# Side-chain edits in a nanobody designed against S-adenosylmethionine decarboxylase

The binder covers a largely helical surface on the core of bacterial S-adenosylmethionine decarboxylase, an enzyme of polyamine synthesis. Acidic, aliphatic and aromatic side chains lie close together on this surface. All structures and effects on binding described here are a model's estimates, presumably reasonable but never measured.

Target sequence: MATSTYPPETFWGMASAIDIYDCTPEIIRDADAIRRFVVELCDLIEMKRFGKTQVIHFGEDEKVAGFSMTQLIETSLISGHFANLTNTVYLDVFSCKPYPPETVRQFAQHFFGGISSRLNVTYRH

Starting nanobody: QVQLVESGGGLVQPGRSLRLSCAASGYTISKSAMAWYRQAPGKQRELVASILSSGRTGYADSVKGRFTISRDNGKNTVYLQMNSLKPEDTAVYYCNVMAKDYWGQGTQVTVSS

Predicted structure:
Amino acid sequence: MATSTYPPETFWGMASAIDIYDCTPEIIRDADAIRRFVVELCDLIEMKRFGKTQVIHFGEDEKVAGFSMTQLIETSLISGHFANLTNTVYLDVFSCKPYPPETVRQFAQHFFGGISSRLNVTYRH
Amino acid sequence: QVQLVESGGGLVQPGRSLRLSCAASGYTISKSAMAWYRQAPGKQRELVASILSSGRTGYADSVKGRFTISRDNGKNTVYLQMNSLKPEDTAVYYCNVMAKDYWGQGTQVTVSS
Repeated sequence: MATSTYPPETFWGMASAIDIYDCTPEIIRDADAIRRFVVELCDLIEMKRFGKTQVIHFGEDEKVAGFSMTQLIETSLISGHFANLTNTVYLDVFSCKPYPPETVRQFAQHFFGGISSRLNVTYRH
Repeated sequence: QVQLVESGGGLVQPGRSLRLSCAASGYTISKSAMAWYRQAPGKQRELVASILSSGRTGYADSVKGRFTISRDNGKNTVYLQMNSLKPEDTAVYYCNVMAKDYWGQGTQVTVSS
């Protein structure tokens, strides 16, 4: 179990769902940019990546086509889907180590050039 | 105890420059992501600039090309160079340790003719 900067009785871990709208098409369709985002996010929230970042394009159903990404981190994971049709990024950041979810939302929105975003945080117990 | 102390704010005319400083004590910033945020009256606090432990920087679109974040690890200090200031840059500017959610008290920047 990671040592938390929050009081232990508040939560075991946290998960942030971040939806980023009207992103820059060239960035969300660039697998190397997505990999760089993961490196930078992990630097920002001080999470250690485990293994390579998986970035796979799915194009069969154009309605939902785009890159999907997963990254294991110690001791949790990050994932996302980068929708081509709508230029929308759907990002999930789960960690047992506390991190600032509003800071992550703003960082991700800036990275992908989004016009607006939504954040939903779930605390795990 | 961790303290972040911002300085260098003030009243300036549009088109001028200011350099903000954030001196950290009780915390070594060299391996942390650091940021400048700002908050104008009646608005939410917004991320303006970030500098990662790797040295990579990021900026809000509204300040890109005009503002530069930098760090001097020897002085345990983060800077924000603000050029070509506009009235819409008027805000309280806050220094932040991103991963630890540590905040300074802020320094006022007012851009007005």

Numbering runs sequentially along each chain and follows no antibody scheme. One target helix presents E40, D43, L44 and I45, followed by E46 in a loop. Another presents T103, Q106, F107 and H110, preceded by P100. The nanobody meets the first stretch with its CDR loops and the second mainly with framework residues Y37, R45 and L47. Each candidate is compared with the parent sequence, meaning the best design up to that point.

(1) L52E+D101N is predicted to be strongly deleterious. In the parent sequence, CDR2 residue L52 rests against target E40, D43 and L44, and CDR3 residue D101 against target P100. The candidate cannot be placed reliably on the target. A glutamate beside two target carboxylates is a plausible cause, although the edits are not tested separately.

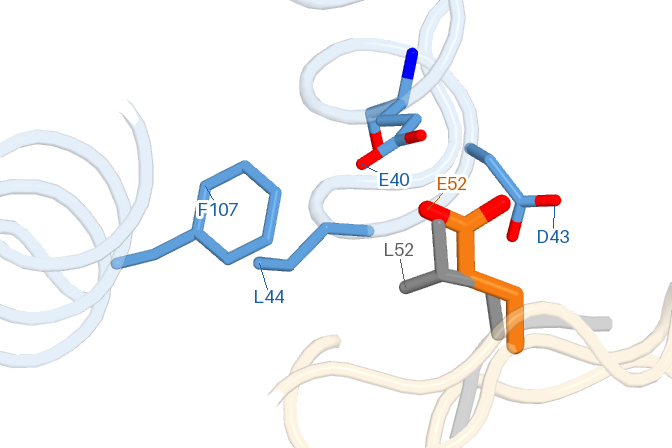
L52E overlaid on the parent's pose near target E40, D43, L44 and F107, with the old side chain gray, the new one orange and target residues blue. Only one of the repeated predictions is pictured each time, with dashes for its possible hydrogen bonds; the text goes by what most predictions agree on, which may be fewer bonds.

(2) S50Y+Y59R, in CDR2, is predicted to be beneficial. Binder S50 only grazes target F107, whereas the tyrosine lies against it, while binder L47 loses its contact with that ring. Position 59, previously without a lasting contact, gains a backbone hydrogen bond to target H110. Either edit could account for the gain, and both enter the parent sequence.

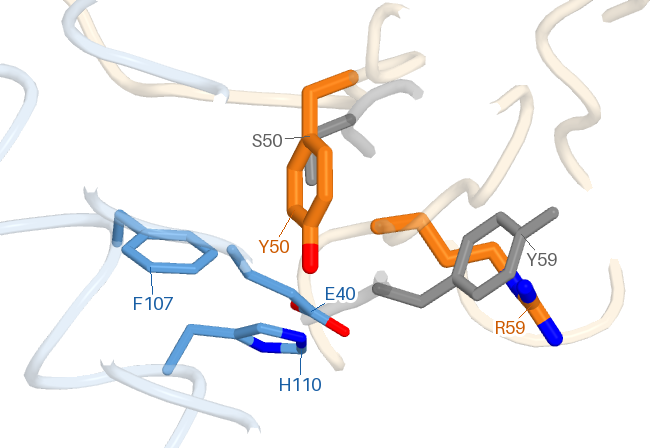
S50Y+Y59R with target E40, F107 and H110.

(3) For M98N, in CDR3, the predicted effect is deleterious. The methionine lies against target L44 and T103. Asparagine keeps L44, loses T103 and makes a backbone hydrogen bond to target Y6, while binder R45, Y94 and W103 pick up contacts at the target's N-terminus. These additions apparently do not compensate for a shorter, polar side chain beside L44.

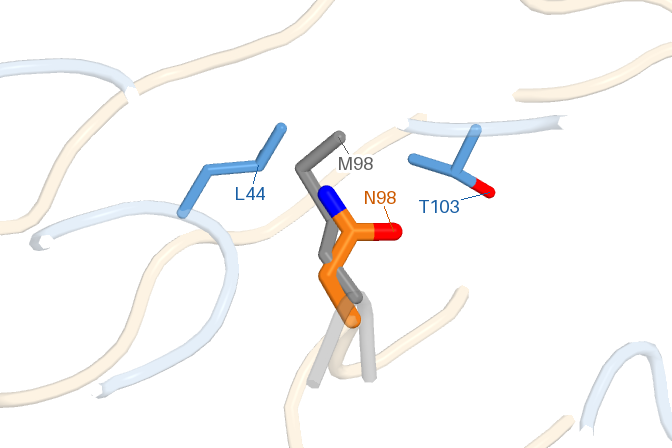
M98N with target L44 and T103.

(4) L52F is predicted to be deleterious. The leucine in this parent contacts target E40 and D43. Phenylalanine also reaches L44 and F107, and binder Y50 gains a hydrogen bond to target H110. However, binder S53 and S54 lose their backbone hydrogen bonds to D43, suggesting that the ring wins its contacts by displacing the neighboring loop.

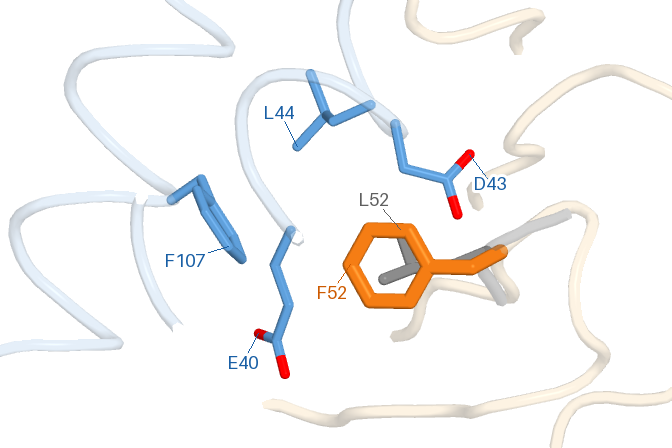
L52F with target E40, D43, L44 and F107.

(5) The prediction for S53E+S54G is deleterious. Both CDR2 serines form backbone hydrogen bonds with target D43, and S53 also bonds through its side chain. In the candidate these bonds are gone, E53 brings a negative charge close to D43, and G54 is left almost out of contact. Lost bonding and repulsion probably both contribute.

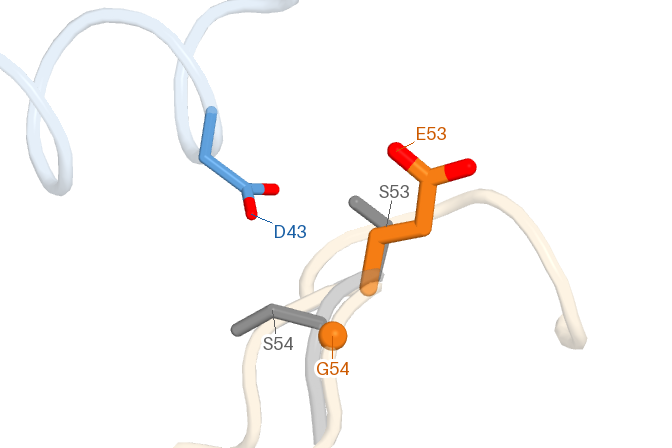
S53E+S54G with target D43.

(6) S53P+S54L is predicted to be deleterious. The hydrogen bonds to target D43 disappear, with P53 only brushing it and L54 finding no consistent partner. Proline has no backbone NH to offer a carboxylate and restricts the loop's shape, which could explain the loss without any charge repulsion. The leucine's share is unresolved.

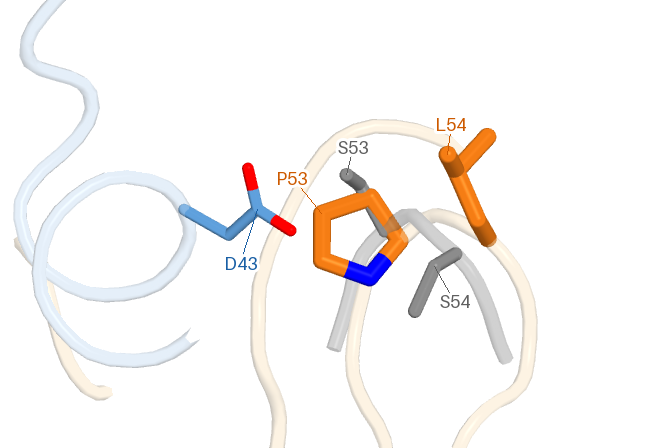
S53P+S54L with target D43.

(7) A33L+S53N has a strongly deleterious predicted effect. In the parent sequence, CDR1 residue A33 sits against target L44, and S53 bonds to target D43. No dependable binding arrangement emerges for the candidate. An alanine already touching the target may leave little room for leucine, but the asparagine could also disturb CDR2.

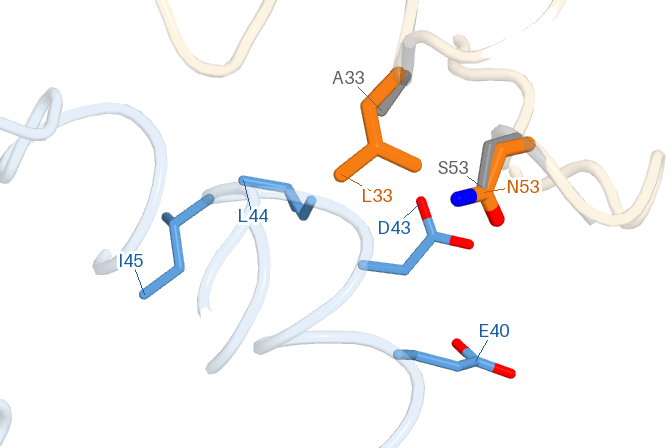
A33L+S53N overlaid on the parent's pose near target E40, D43, L44 and I45.

(8) L52N is predicted to be strongly deleterious. The leucine's contacts with target E40 and D43 give way to an uncertain placement of the whole binder. Because asparagine is close to leucine in size and is the only edit, the result suggests that position 52 needs a nonpolar surface, even next to acidic residues.

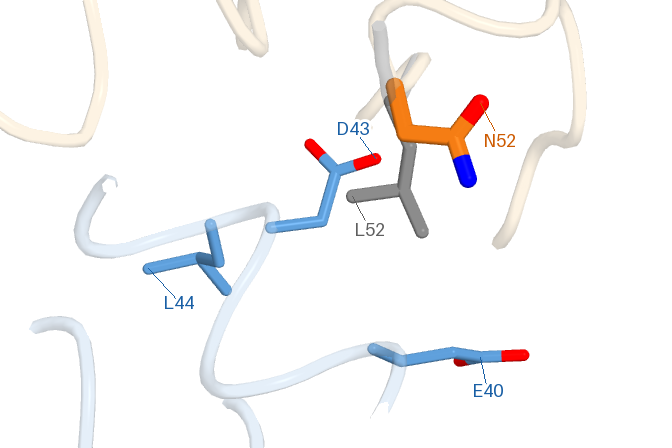
L52N overlaid on the parent's pose near target E40, D43 and L44.

(9) For S32G+L52F, the prediction is strongly deleterious. F52 repeats the contact changes of candidate 4, including the loss of backbone bonding to target D43. In CDR1, glycine also gives up the hydrogen bond from S32 to target E46. Since L52F alone costs less in the same parent sequence, the serine appears to make a contribution of its own.

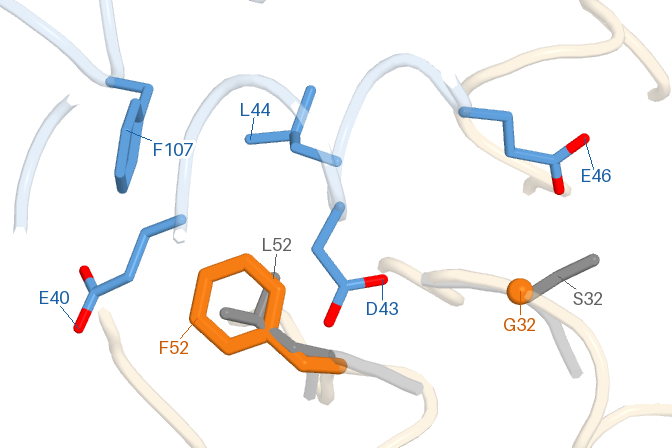
S32G+L52F with target E40, D43, L44, E46 and F107.

(10) D101E is predicted to be beneficial. Binder D101 has no persistent target contact in the current parent, whereas glutamate lies against target Y6 and P100. The charge is unchanged, so the likely advantage is the reach of the extra methylene group. E101 joins the parent sequence.

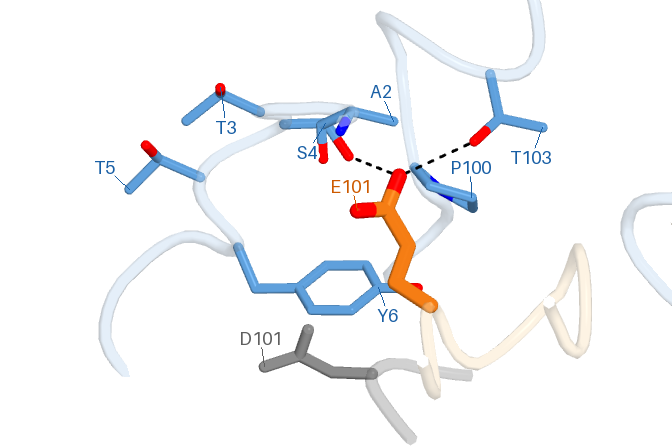
D101E with the target's N-terminal residues A2 to Y6, along with P100 and T103.

(11) A33Y+S54R is predicted to be strongly deleterious. The parent has A33 against target L44 and the S54 backbone bonded to target D43, but the candidate's position on the target is unresolved. As in candidate 7, enlarging residue 33 may crowd L44, although a second edit again prevents firm attribution.

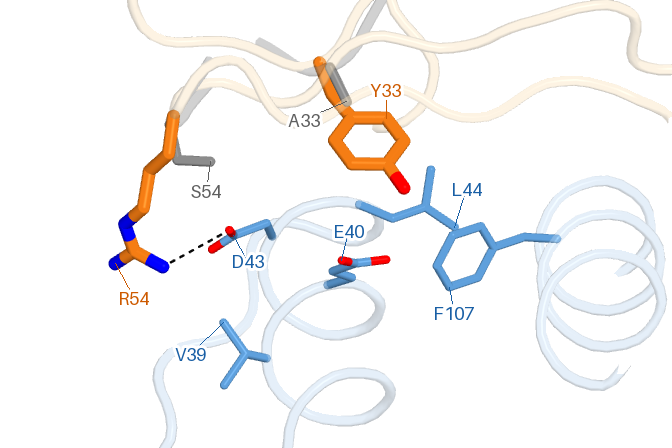
A33Y+S54R with target V39, E40, D43, L44 and F107.

(12) The predicted effect of S53G+M98I is beneficial. G53 keeps the backbone hydrogen bond to target D43, so the serine hydroxyl appears dispensable here. I98 contacts target L44 and T103, as methionine does. Elsewhere, binder Y37 gains a hydrogen bond to T103, L47 settles against Q106 and Y50 against H110, while Y50 loses a bond to E40 and L52 leaves D43. The pair may seat the binder better on the second helix, and both edits are carried forward.

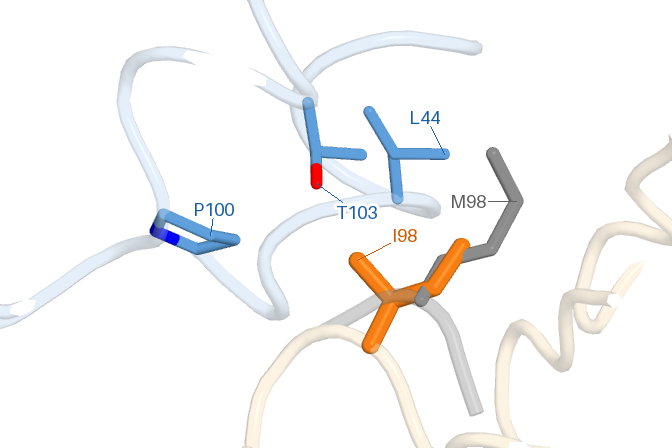
M98I with target L44, P100 and T103.

(13) L52R is predicted to be strongly deleterious. The leucine now rests against target E40 and L44, and with arginine the model finds no convincing complex. A positive charge might seem suited to the nearby acids, but the result agrees with the other edits here in suggesting a need for a compact, nonpolar side chain.

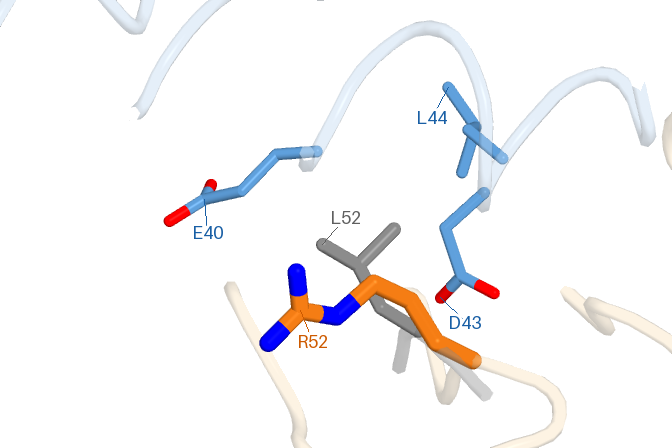
L52R with target E40, D43 and L44.

(14) For I98L, the predicted effect is strongly deleterious. Leucine contacts target L44 and T103 just as isoleucine does, although binder L47 loses contact with target Q106 and binder R56 no longer lies against target E40. These changes do not readily explain so large an effect. Side-chain shape seems to matter in addition to hydrophobicity.

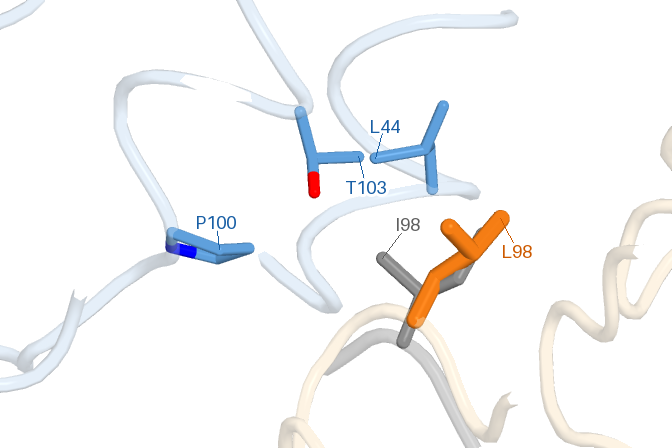
I98L with target L44, P100 and T103.

(15) S32A+A99L is predicted to be strongly deleterious. A32 cannot keep the serine's hydrogen bond to target E46. In CDR3, L99 retains the alanine's contacts with target I45 and E46 and adds target Y99. Binder R45, L47 and L52 gain contacts, but Y50 and R59 lose theirs with target H110. The missing hydroxyl, a shift caused by the larger leucine, or both may be responsible.

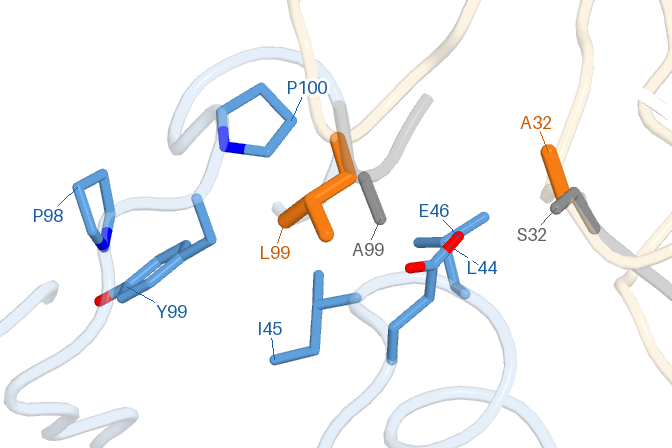
S32A+A99L with target L44, I45, E46, P98, Y99 and P100.

(16) The prediction for A99N is deleterious. Asparagine keeps the contacts with target I45 and E46 and adds hydrogen bonds to target Y6, E46 and the I45 backbone. Binder L52 and S54 also gain contacts with target D43. However, binder S32 loses its bond to E46, and Y50 and R59 again lose H110. A larger residue at 99 seems to gain local contacts at the expense of others.

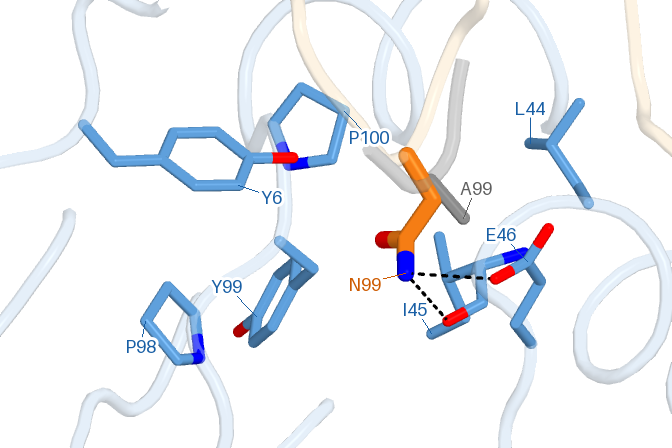
A99N with target Y6, L44, I45, E46, P98, Y99 and P100.

(17) Y50W+R56N is predicted to be beneficial. Tryptophan keeps the tyrosine's contacts with target F107 and H110 and offers them a broader ring. N56 gives up the arginine's salt bridge to target E40, but also removes a positive charge near target R36. Binder R45 gains a backbone bond to Q106, L47 regains F107 and L52 regains D43, while R59 loses H110 and I98 loses T103. Better aromatic packing or reduced repulsion could explain the result, and both edits are retained.

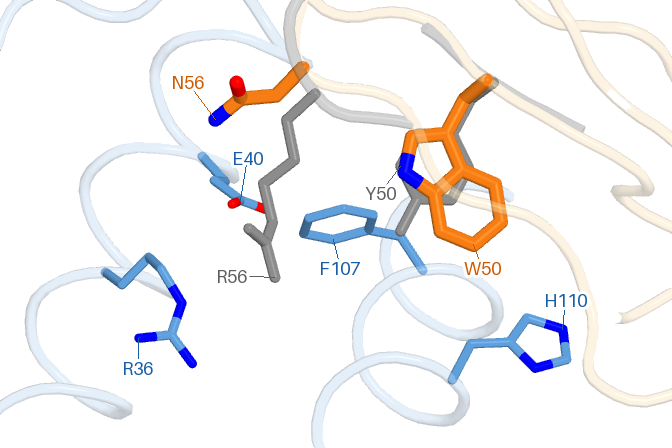
Y50W+R56N with target R36, E40, F107 and H110.

Candidate 17 is the best design overall. Relative to the start it carries S50W+S53G+R56N+Y59R+M98I+D101E, is predicted to bind far better, and has a confidently modelled interface.

Final nanobody: QVQLVESGGGLVQPGRSLRLSCAASGYTISKSAMAWYRQAPGKQRELVAWILGSGNTGRADSVKGRFTISRDNGKNTVYLQMNSLKPEDTAVYYCNVIAKEYWGQGTQVTVSS

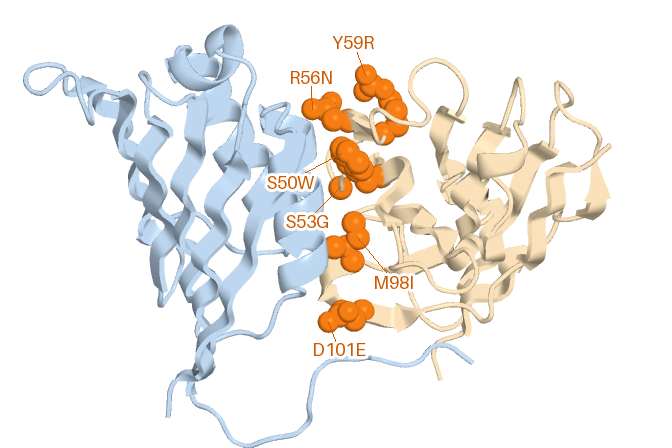
The final complex, with the target pale blue, the binder pale orange and side chains that differ from the start shown as orange spheres.

The predictions favor a binder that covers target L44 with closely fitted nonpolar side chains: alanine at 33, leucine at 52 and isoleucine at 98. They favor a CDR2 backbone that hydrogen bonds to target D43, as G53 and S54 do, and a serine at 32 for target E46. Alanine is preferred at 99, beside target I45, and glutamate at 101 reaches target P100. On the second helix, the favored designs put a large aromatic residue at 50 against F107 and H110, and keep framework Y37, R45 and L47 against T103 and Q106. The salt bridge to target E40 appears optional.

The predictions disfavor polar, charged or aromatic replacements for L52, as well as asparagine or leucine at 98. With less certainty, because those edits come in pairs, they also disfavor bulk at 33 and an acid or proline at 53. Added contacts are a poor guide when they cost the existing hydrogen bonds to target D43 or E46.